Mutations in an antibody Fv against a Gemella morbillorum DUF2004 domain-containing protein

The target, a DUF2004 domain-containing protein from Gemella morbillorum: MTTLWYDSGYEFKVGVLDTFAEFLRNSENYFEKAKEALKCYLKEDDQYIVFHEEELELDISDEICEFVKQMKVELISLWAGENFISVDFMINPEESDQILCVKFNDGLEVESIDWES

The starting Fv, numbered sequentially along each chain: VH: QVQLVQSGAEVKKPGASVKVSCKASGYTSKYARTQWVRQAPGQGLEWMGEIRTHKDITEYTENFKDRVTMTRDTSTSTVYMELSSLRSEDTAVYYCARTQRDRETKELFDVWGQGTLVTVSS VL: DIQMTQSPSSLSASVGDRVTITCGASENIIFFLNWYQQKPGKAPKLLIYGASSLMDGVPSRFSGSGSGTDFTLTISSLQPEDFATYYCQNKYSYPYTFGQGTKVEIK

The predicted pose of the binder on its target:
């Protein structure tokens, strides 16, 4: 189940609500953009996969495309004050609290990926 | 600490082949990808291709695909790059490289071999 | 193939100057861009990955910015040891092409 969150300091600004509305209206397309970026991230830095396979010993795919396909969107965060959107991806939210957070800028392009817990 | 150690310099005649080795010391992720990059004298960096350390999955730049073969030997933690039908313009330093995180500290490391000079002259 | 175009090809600057090098990609590469420093006779050294993430041990005077197709490497106060050639590299899609390089000379 995907949770939607927005910051308590939400301010009405010209265009910010339009950006959020566009993201939510077409969220599956933006999730696919995020997943393409996640594949590139994991090719360069595989430690999120290695952690889940070796440290948590989870039964997960060790192939990057399949790993990303199995990742779940758990949280969408709308940051009105700073005008960005983040999407939290998790491989196994029932067994792991480890997050790959994909941030979209105000042009709705992927801006960063960070490993959080 | 991970290191990549390459085979020594080579002198070759046009039309020959060269096979450069790149041996890893230390931990290697099964997702690790070893890249090969060359640099002709006085020139920039040229990406040649990439091989998965634990699988025979390769990607080559179009210019090299008919002449380059990258292989691996997981028992010795070694990857190889072979370039055939050598020409004088293949004279270059050949590097292997990969990016890898330290298993304990989680620090990202950029690891390059020392380079292998291949000289092609008649 | 994605073409990476650096500007300028070379520059001369004094110690303490702010230096800016740009890298343009022919296609959107999001932030999957690396910056390398190479000194003569040495292997390249990764300075910045993911457009803006500074490698451990790299001085804080180095910074990267940009996304999409336009990227910038900045040296806020040039030091004598920064005399080198700098390369950007596409890390989004194969082939992982390099820019042609920018040679930084101390005036």
């Amino acid at each position: 189940m995907t949770t939607l969150w927005y910051d308590s300091g939400y301010e009405f600004k010209v265009g910010v609500l339009d950006t959020f509305a566009e993201f939510l209206r077409n969220s599956e397309n933006y999730f696919e953009k995020a997943k393409e970026a996640l594949k590139c991230y994991l090719k360069e830095d595989d430690q999120y996969i290695v952690f889940h396979e070796e440290e948590l010993e989870l039964d997960i795919s060790d192939e990057i495309c399949e790993f990303v396909k199995q990742m779940k969107v758990e949280l969408i965060s709308l940051w009105a004050g700073e005008n960005f959107i983040s999407v939290d991806f998790m491989i196994n939210p029932e067994e792991s609290d480890q997050i790959l957070c994909v941030k979209f800028n105000d042009g709705l392009e992927v801006e960063s990926i960070d490993w959080e817990s | 600490q991970v290191q990549l150690v390459q085979s020594g310099a080579e002198v070759k005649k046009p039309g020959a082949s060269v096979k450069v080795s790149c041996k890893a010391s230390g931990y290697t992720s099964k997702y690790a990808r070893t890249q090969w990059v060359r640099q002709a004298p006085g020139q920039g960096l040229e990406w040649m291709g990439e091989i998965r350390t634990h699988k025979d999955i390769t990607e080559y730049t179009e210019n090299f695909k008919d002449r380059v073969t990258m292989t691996r030997d997981t028992s010795t933690s070694t990857v190889y790059m072979e370039l055939s039908s050598l020409r004088s313009e293949d004279t270059a330093v050949y590097y292997c490289a990969r990016t890898q995180r330290d298993r304990e500290t989680k620090e990202l490391f950029d690891v390059w071999g020392q380079g292998t000079l291949v000289t092609v002259s008649s | 193939d994605i073409q990476m175009t650096q500007s300028p090809s070379s520059l001369s600057a004094s110690v303490g100057d702010r230096v800016t090098i740009t890298c343009g990609a022919s296609e959107n590469i999001i932030f999957f861009l690396n910056w390398y420093q190479q000194k003569p006779g040495k292997a390249p050294k990764l300075l910045i990955y993911g457009a803006s993430s500074l490698m451990d041990g790299v001085p804080s005077r180095f910074s990267g910015s940009g996304s999409g197709t336009d990227f910038t490497l900045t040296i806020s106060s040039l030091q004598p040891e920064d005399f080198a050639t700098y390369y950007c590299q596409n890390k989004y899609s194969y082939p992982y092409t390099f820019g042609q390089g920018t040679k930084v000379e101390i005036k």

All structures and effects here are computed, so each verdict comes from a prediction and not from an assay.

As for proline in place of VH Lys30, the binder is predicted to end up binding worse. This CDR-H1 lysine forms a salt bridge with target Glu53, and the mutant has no reliable pose. Proline removes the charge and restricts the backbone, either of which could matter. The starting design remains the current lead.

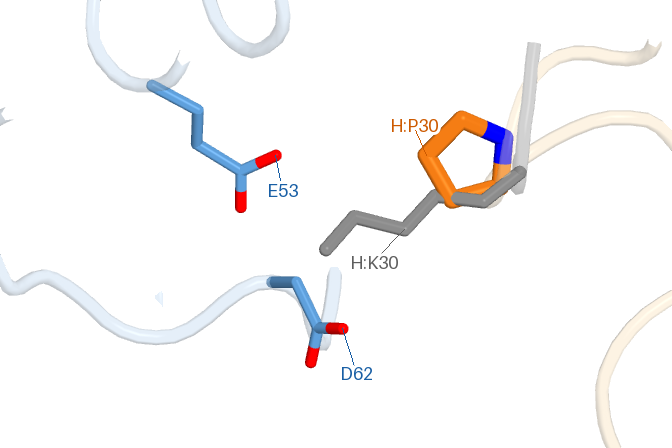
Proline in place of VH Lys30 near target Glu53 and Asp62, with the old side chain gray, the new one orange and target residues blue. Only one of the repeated predictions is pictured each time, with dashes for its possible hydrogen bonds; some don't hold up in repeat predictions, and the text doesn't count them.

The next mutant has glutamate in place of VH Arg33; predicted target binding is diminished. The CDR-H1 arginine rests against target Lys43, while the mutant cannot be placed with confidence. Target Lys43 is followed by three acidic residues, which probably repel the added negative charge. Arginine stays.

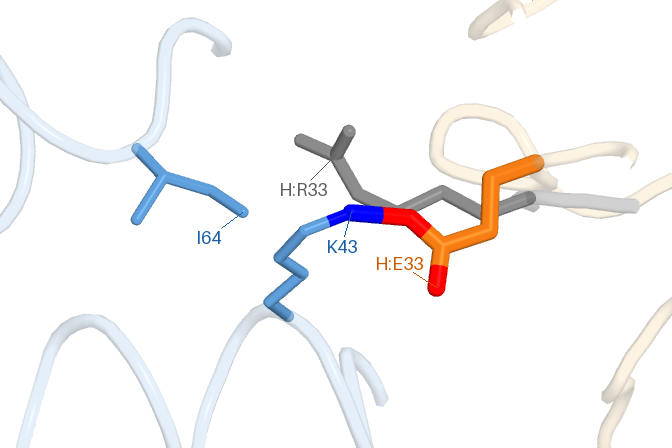
Glutamate in place of VH Arg33, with target Lys43 and Ile64.

With lysine in place of VH Arg52 and valine in place of VL Tyr92, the modelled grip on the target tightens. Neither residue at VH 52, in CDR-H2, makes a steady contact, and the smaller valine in CDR-L3 packs against target Cys40 as tyrosine does. The pose shifts, however. VH Tyr31 gains packing and a hydrogen bond with target Glu54, and VH Arg33 bonds to the backbone of target Lys43. VH Lys30 loses its salt bridge, VH Tyr31 leaves target Asp62, and VH Arg101 leaves target Gln47. Neither mutation can be credited alone, and both pass into the current lead.

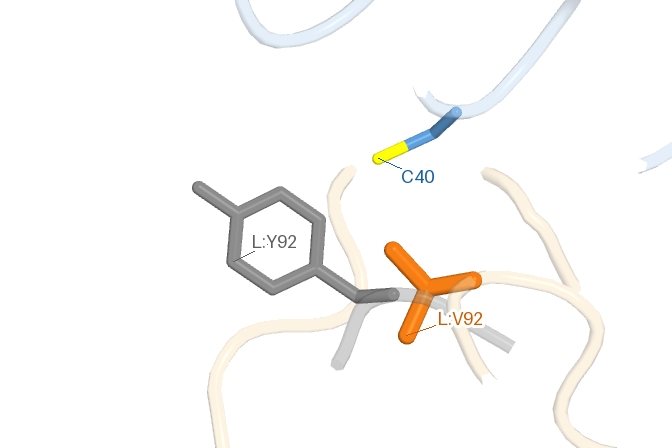
Valine in place of VL Tyr92, with target Cys40.

As for lysine in place of VL Tyr96, the binder is expected to bind about as well as before. The CDR-L3 tyrosine only grazes target Lys43 and Glu44, whereas lysine forms a salt bridge with that glutamate. VH Arg33 picks up packing on target Glu44 but loses a salt bridge to target Asp46, and VL Phe32 slips off target Ala37. Gains and losses appear to cancel, and the mutation is not kept.

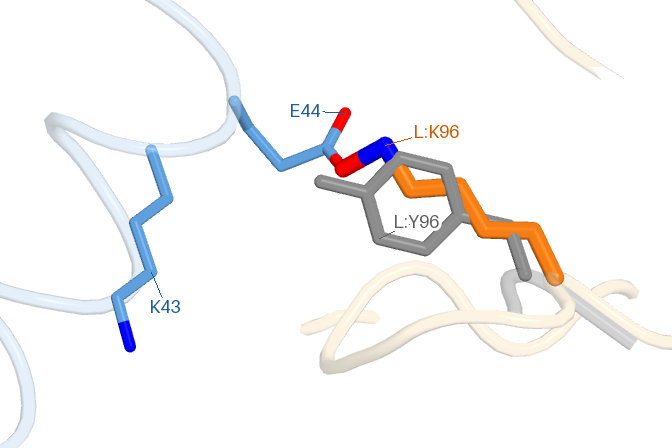
Lysine in place of VL Tyr96, with target Lys43 and Glu44.

Another mutant carries tyrosine in place of VL Lys91; computed binding is greatly diminished. This CDR-L3 lysine lies against target Glu44 and pairs with its charge, and the mutant finds no dependable pose. A bulky, neutral ring cannot replace that salt bridge, which may explain the loss. Lysine is retained.

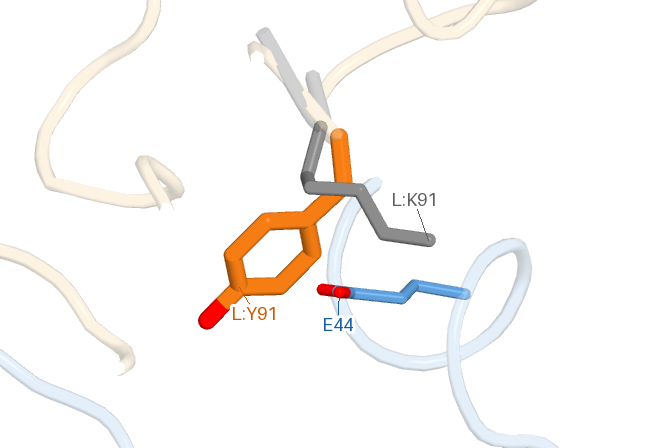
Tyrosine in place of VL Lys91, overlaid on the earlier design's pose, with target Glu44.

The predicted grip of the variant with tyrosine in place of VL Phe31 loosens sharply. The CDR-L1 phenylalanine lies across target Val110, Glu111, Ser112 and Ile113, mostly along a strand. One added hydroxyl leaves the pose uncertain, suggesting that the site tolerates little extra length or polarity. The current lead is unchanged.

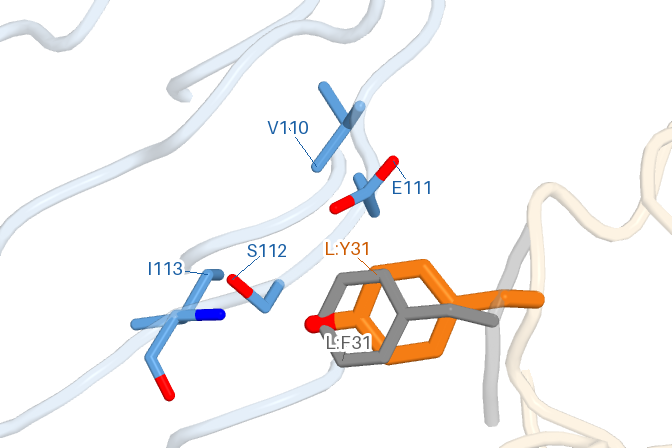
Tyrosine in place of VL Phe31, with target Val110, Glu111, Ser112 and Ile113.

As for phenylalanine in place of VH Tyr31 together with lysine in place of VH Arg103, the binder ends up binding worse in the model. Phenylalanine keeps the packing on target Val50 and Glu54 but lacks the hydroxyl that bonds to the glutamate. In CDR-H3, lysine preserves the arginine's salt bridge to target Glu55. The missing hydrogen bond is a possible cause, but the two mutations are not separated. Both are dropped.

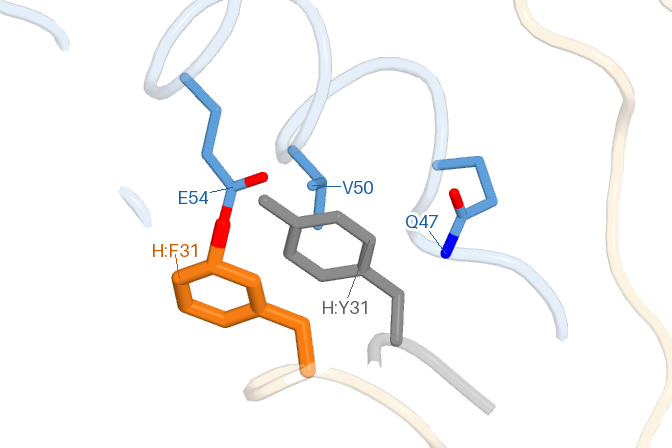
Phenylalanine in place of VH Tyr31, with target Gln47, Val50 and Glu54.

A double mutant has lysine in place of VH Arg101 and histidine in place of VL Tyr96; predicted binding is much diminished. The CDR-H3 arginine forms a salt bridge with target Asp45 and packs against it and target Trp115, while the tyrosine makes only glancing contact. The mutant has no trustworthy pose. Lysine may lack the reach and flat end that suit arginine here, though the histidine could also be responsible. Neither is carried forward.

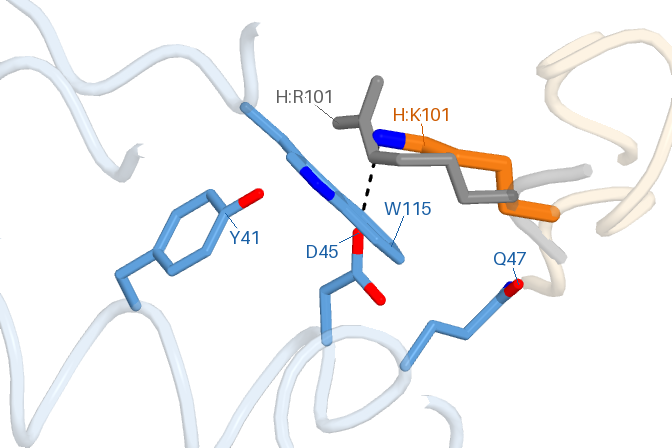
Lysine in place of VH Arg101, with target Tyr41, Asp45, Gln47 and Trp115.

With tyrosine in place of VL Phe32, the computed grip loosens greatly. This CDR-L1 ring sits on a helical patch formed by target Ala37, Cys40 and Tyr41, and the mutant does not settle into a clear pose. The patch is largely nonpolar, so a hydroxyl may be crowded or buried without a partner. Phenylalanine stays.

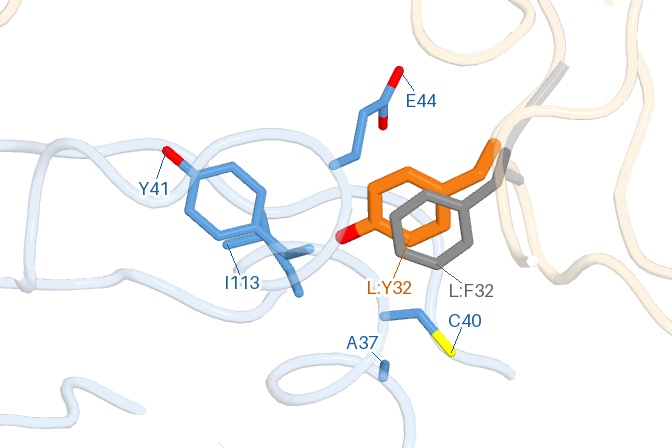
Tyrosine in place of VL Phe32, overlaid on the earlier design's pose, with target Ala37, Cys40, Tyr41, Glu44 and Ile113.

As for valine in place of VH Lys106, the binder is predicted to bind far worse. The CDR-H3 lysine packs on target Trp115 and hydrogen-bonds to target Gln98, and valine keeps only the packing. VL Phe32 also loses target Ala37, and new contacts between VH Arg33 and target Glu44 do not compensate. A long side chain with a charged tip seems to suit this position, and the current lead keeps it.

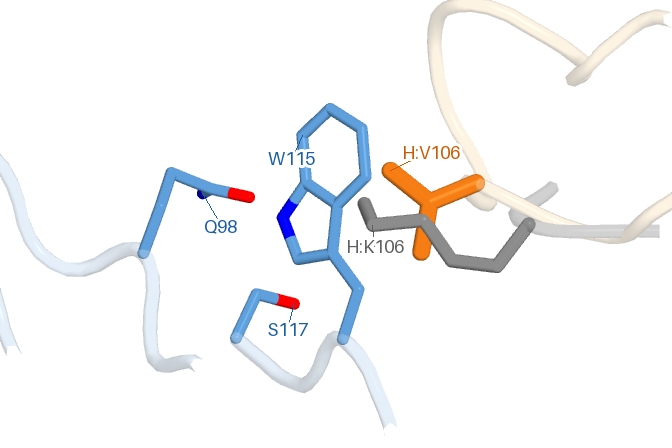
Valine in place of VH Lys106, with target Gln98, Trp115 and Ser117.

The following mutant has histidine in place of VH Arg33; modelled binding is enhanced. Arginine bonds to the backbone of target Lys43 and forms a salt bridge with target Asp46. Histidine bonds to the backbone of target Glu44 instead, and both packs against and hydrogen-bonds to the aspartate. VH Lys52 takes over the bond to the target Lys43 backbone. Taken with the glutamate result, this suggests that the site favors a compact hydrogen-bond donor over an acid and does not need a full positive charge. This mutant becomes the current lead.

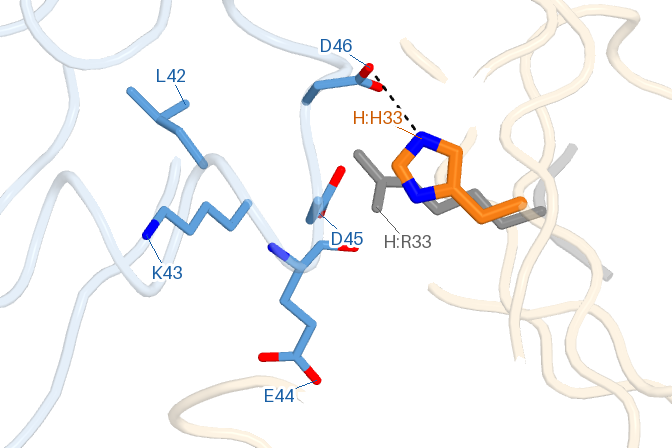
Histidine in place of VH Arg33, with target Leu42, Lys43, Glu44, Asp45 and Asp46.

The expected grip of the variant with leucine in place of VH Arg101 loosens considerably. The salt bridge to target Asp45 disappears along with the packing on target Asp45, Gln47 and Trp115, leaving a backbone hydrogen bond to the glutamine. Nearby, VH Arg103 loses its packing on target Gln47 and VH Lys106 loses target Trp115, although VH His54 gains a bond to target Glu54. The arginine appears to support the fit of much of CDR-H3, and it is retained.

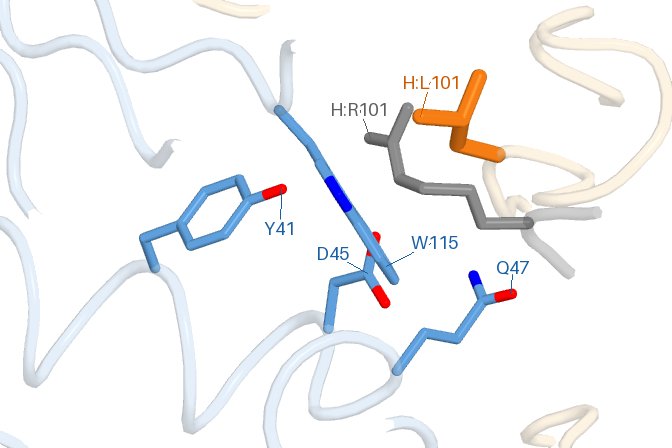
Leucine in place of VH Arg101, with target Tyr41, Asp45, Gln47 and Trp115.

As for tryptophan in place of VH Arg103, the binder ends up binding better by prediction. Arginine here packs on target Gln47, Val50, Phe51 and Trp115 and forms a salt bridge with target Glu55. Tryptophan gives up the salt bridge, but packs on target Val50, Phe51, Glu55 and Trp115 and hydrogen-bonds to target Gln47. A broad ring probably fits these largely hydrophobic surroundings better. The gain comes even though VH Tyr31 loses its bond to target Glu54 and VH Arg101 its packing on target Asp45. Tryptophan joins the current lead.

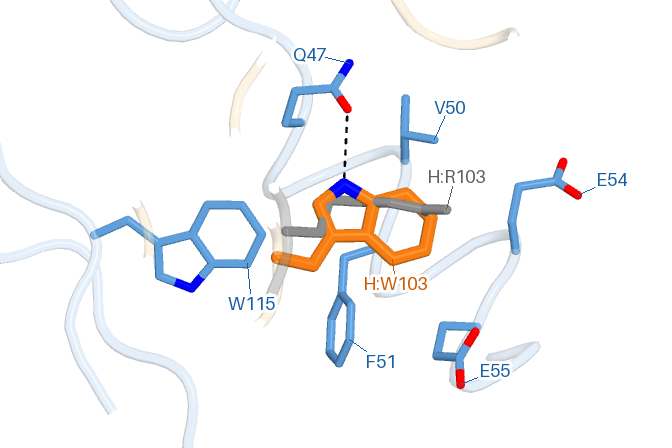
Tryptophan in place of VH Arg103, with target Gln47, Val50, Phe51, Glu54, Glu55 and Trp115.

A further mutant has histidine in place of VL Phe31; computed binding is diminished. Histidine still packs on target Glu111, Ser112 and Ile113 and adds a hydrogen bond to the backbone of that glutamate, but it loses target Val110. As with tyrosine, a more polar ring seems a poor substitute, and phenylalanine stays.

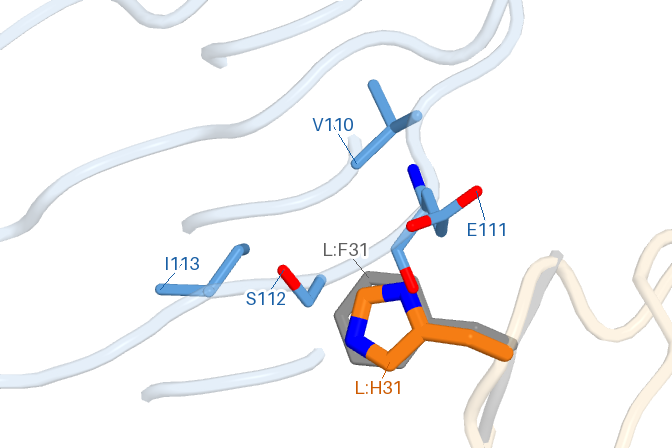
Histidine in place of VL Phe31, with target Val110, Glu111, Ser112 and Ile113.

With arginine in place of VL Gly50, the predicted grip loosens. The CDR-L2 glycine scarcely meets target Glu111, whereas arginine packs on target Tyr41 and forms salt bridges with target Glu44 and Asp45. VL Ile30, however, loses its contact with target Val110. The added bulk may disturb CDR-L1 packing, though the contacts do not fully explain the result. The mutation is not kept.

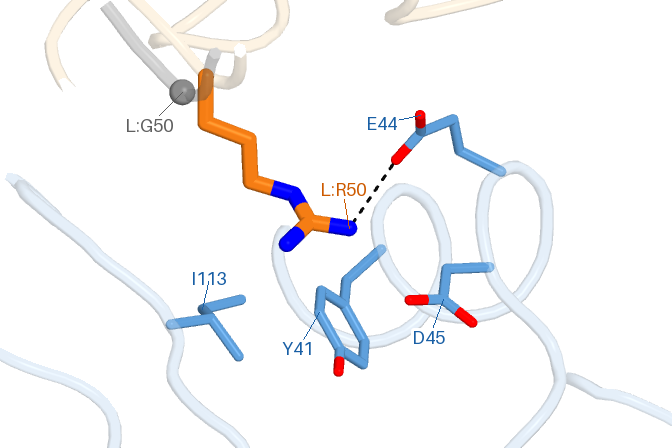
Arginine in place of VL Gly50, with target Tyr41, Glu44, Asp45 and Ile113.

The best design overall carries VH His33, Lys52 and Trp103 with VL Val92. It has a confidently modelled interface and is predicted to bind far better than the starting Fv.

Its sequence: VH: QVQLVQSGAEVKKPGASVKVSCKASGYTSKYAHTQWVRQAPGQGLEWMGEIKTHKDITEYTENFKDRVTMTRDTSTSTVYMELSSLRSEDTAVYYCARTQRDWETKELFDVWGQGTLVTVSS VL: DIQMTQSPSSLSASVGDRVTITCGASENIIFFLNWYQQKPGKAPKLLIYGASSLMDGVPSRFSGSGSGTDFTLTISSLQPEDFATYYCQNKVSYPYTFGQGTKVEIK

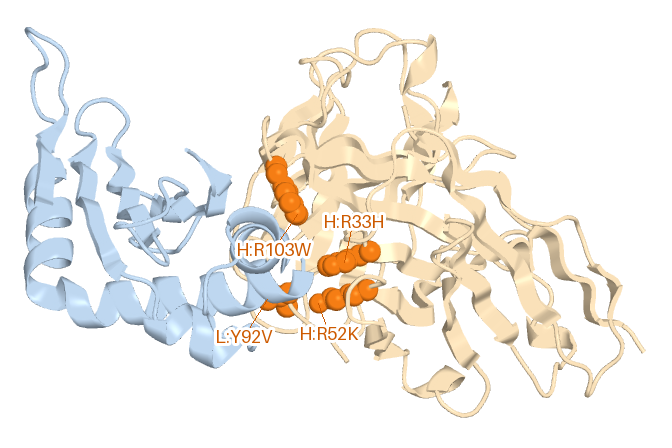
The final complex, with the target pale blue, the binder pale orange and side chains that differ from the start shown as orange spheres.

The predictions favor nonpolar packing on both sides of the target's acidic stretch from Glu44 to Asp46. On one side, VL Phe31 covers target Val110 to Ile113 and VL Phe32 covers target Cys40 and Tyr41, with VL Ile30 and Val92 alongside. On the other, VH Trp103 covers target Val50, Phe51 and Trp115, and VH Tyr31 packs on target Val50 and Glu54. The acidic stretch itself favors VL Lys91 at target Glu44, VH Arg101 at target Asp45 and the compact VH His33 at target Asp46, while VH Lys106 reaches target Gln98.

The predictions disfavor more polar rings at VL 31 and 32, an acid at VH 33, proline at VH 30, and uncharged replacements for VL Lys91, VH Arg101 or VH Lys106. Extra salt bridges are not enough on this acidic target: those from VL 96 and VL 50 come with lost contacts elsewhere and bring no predicted gain.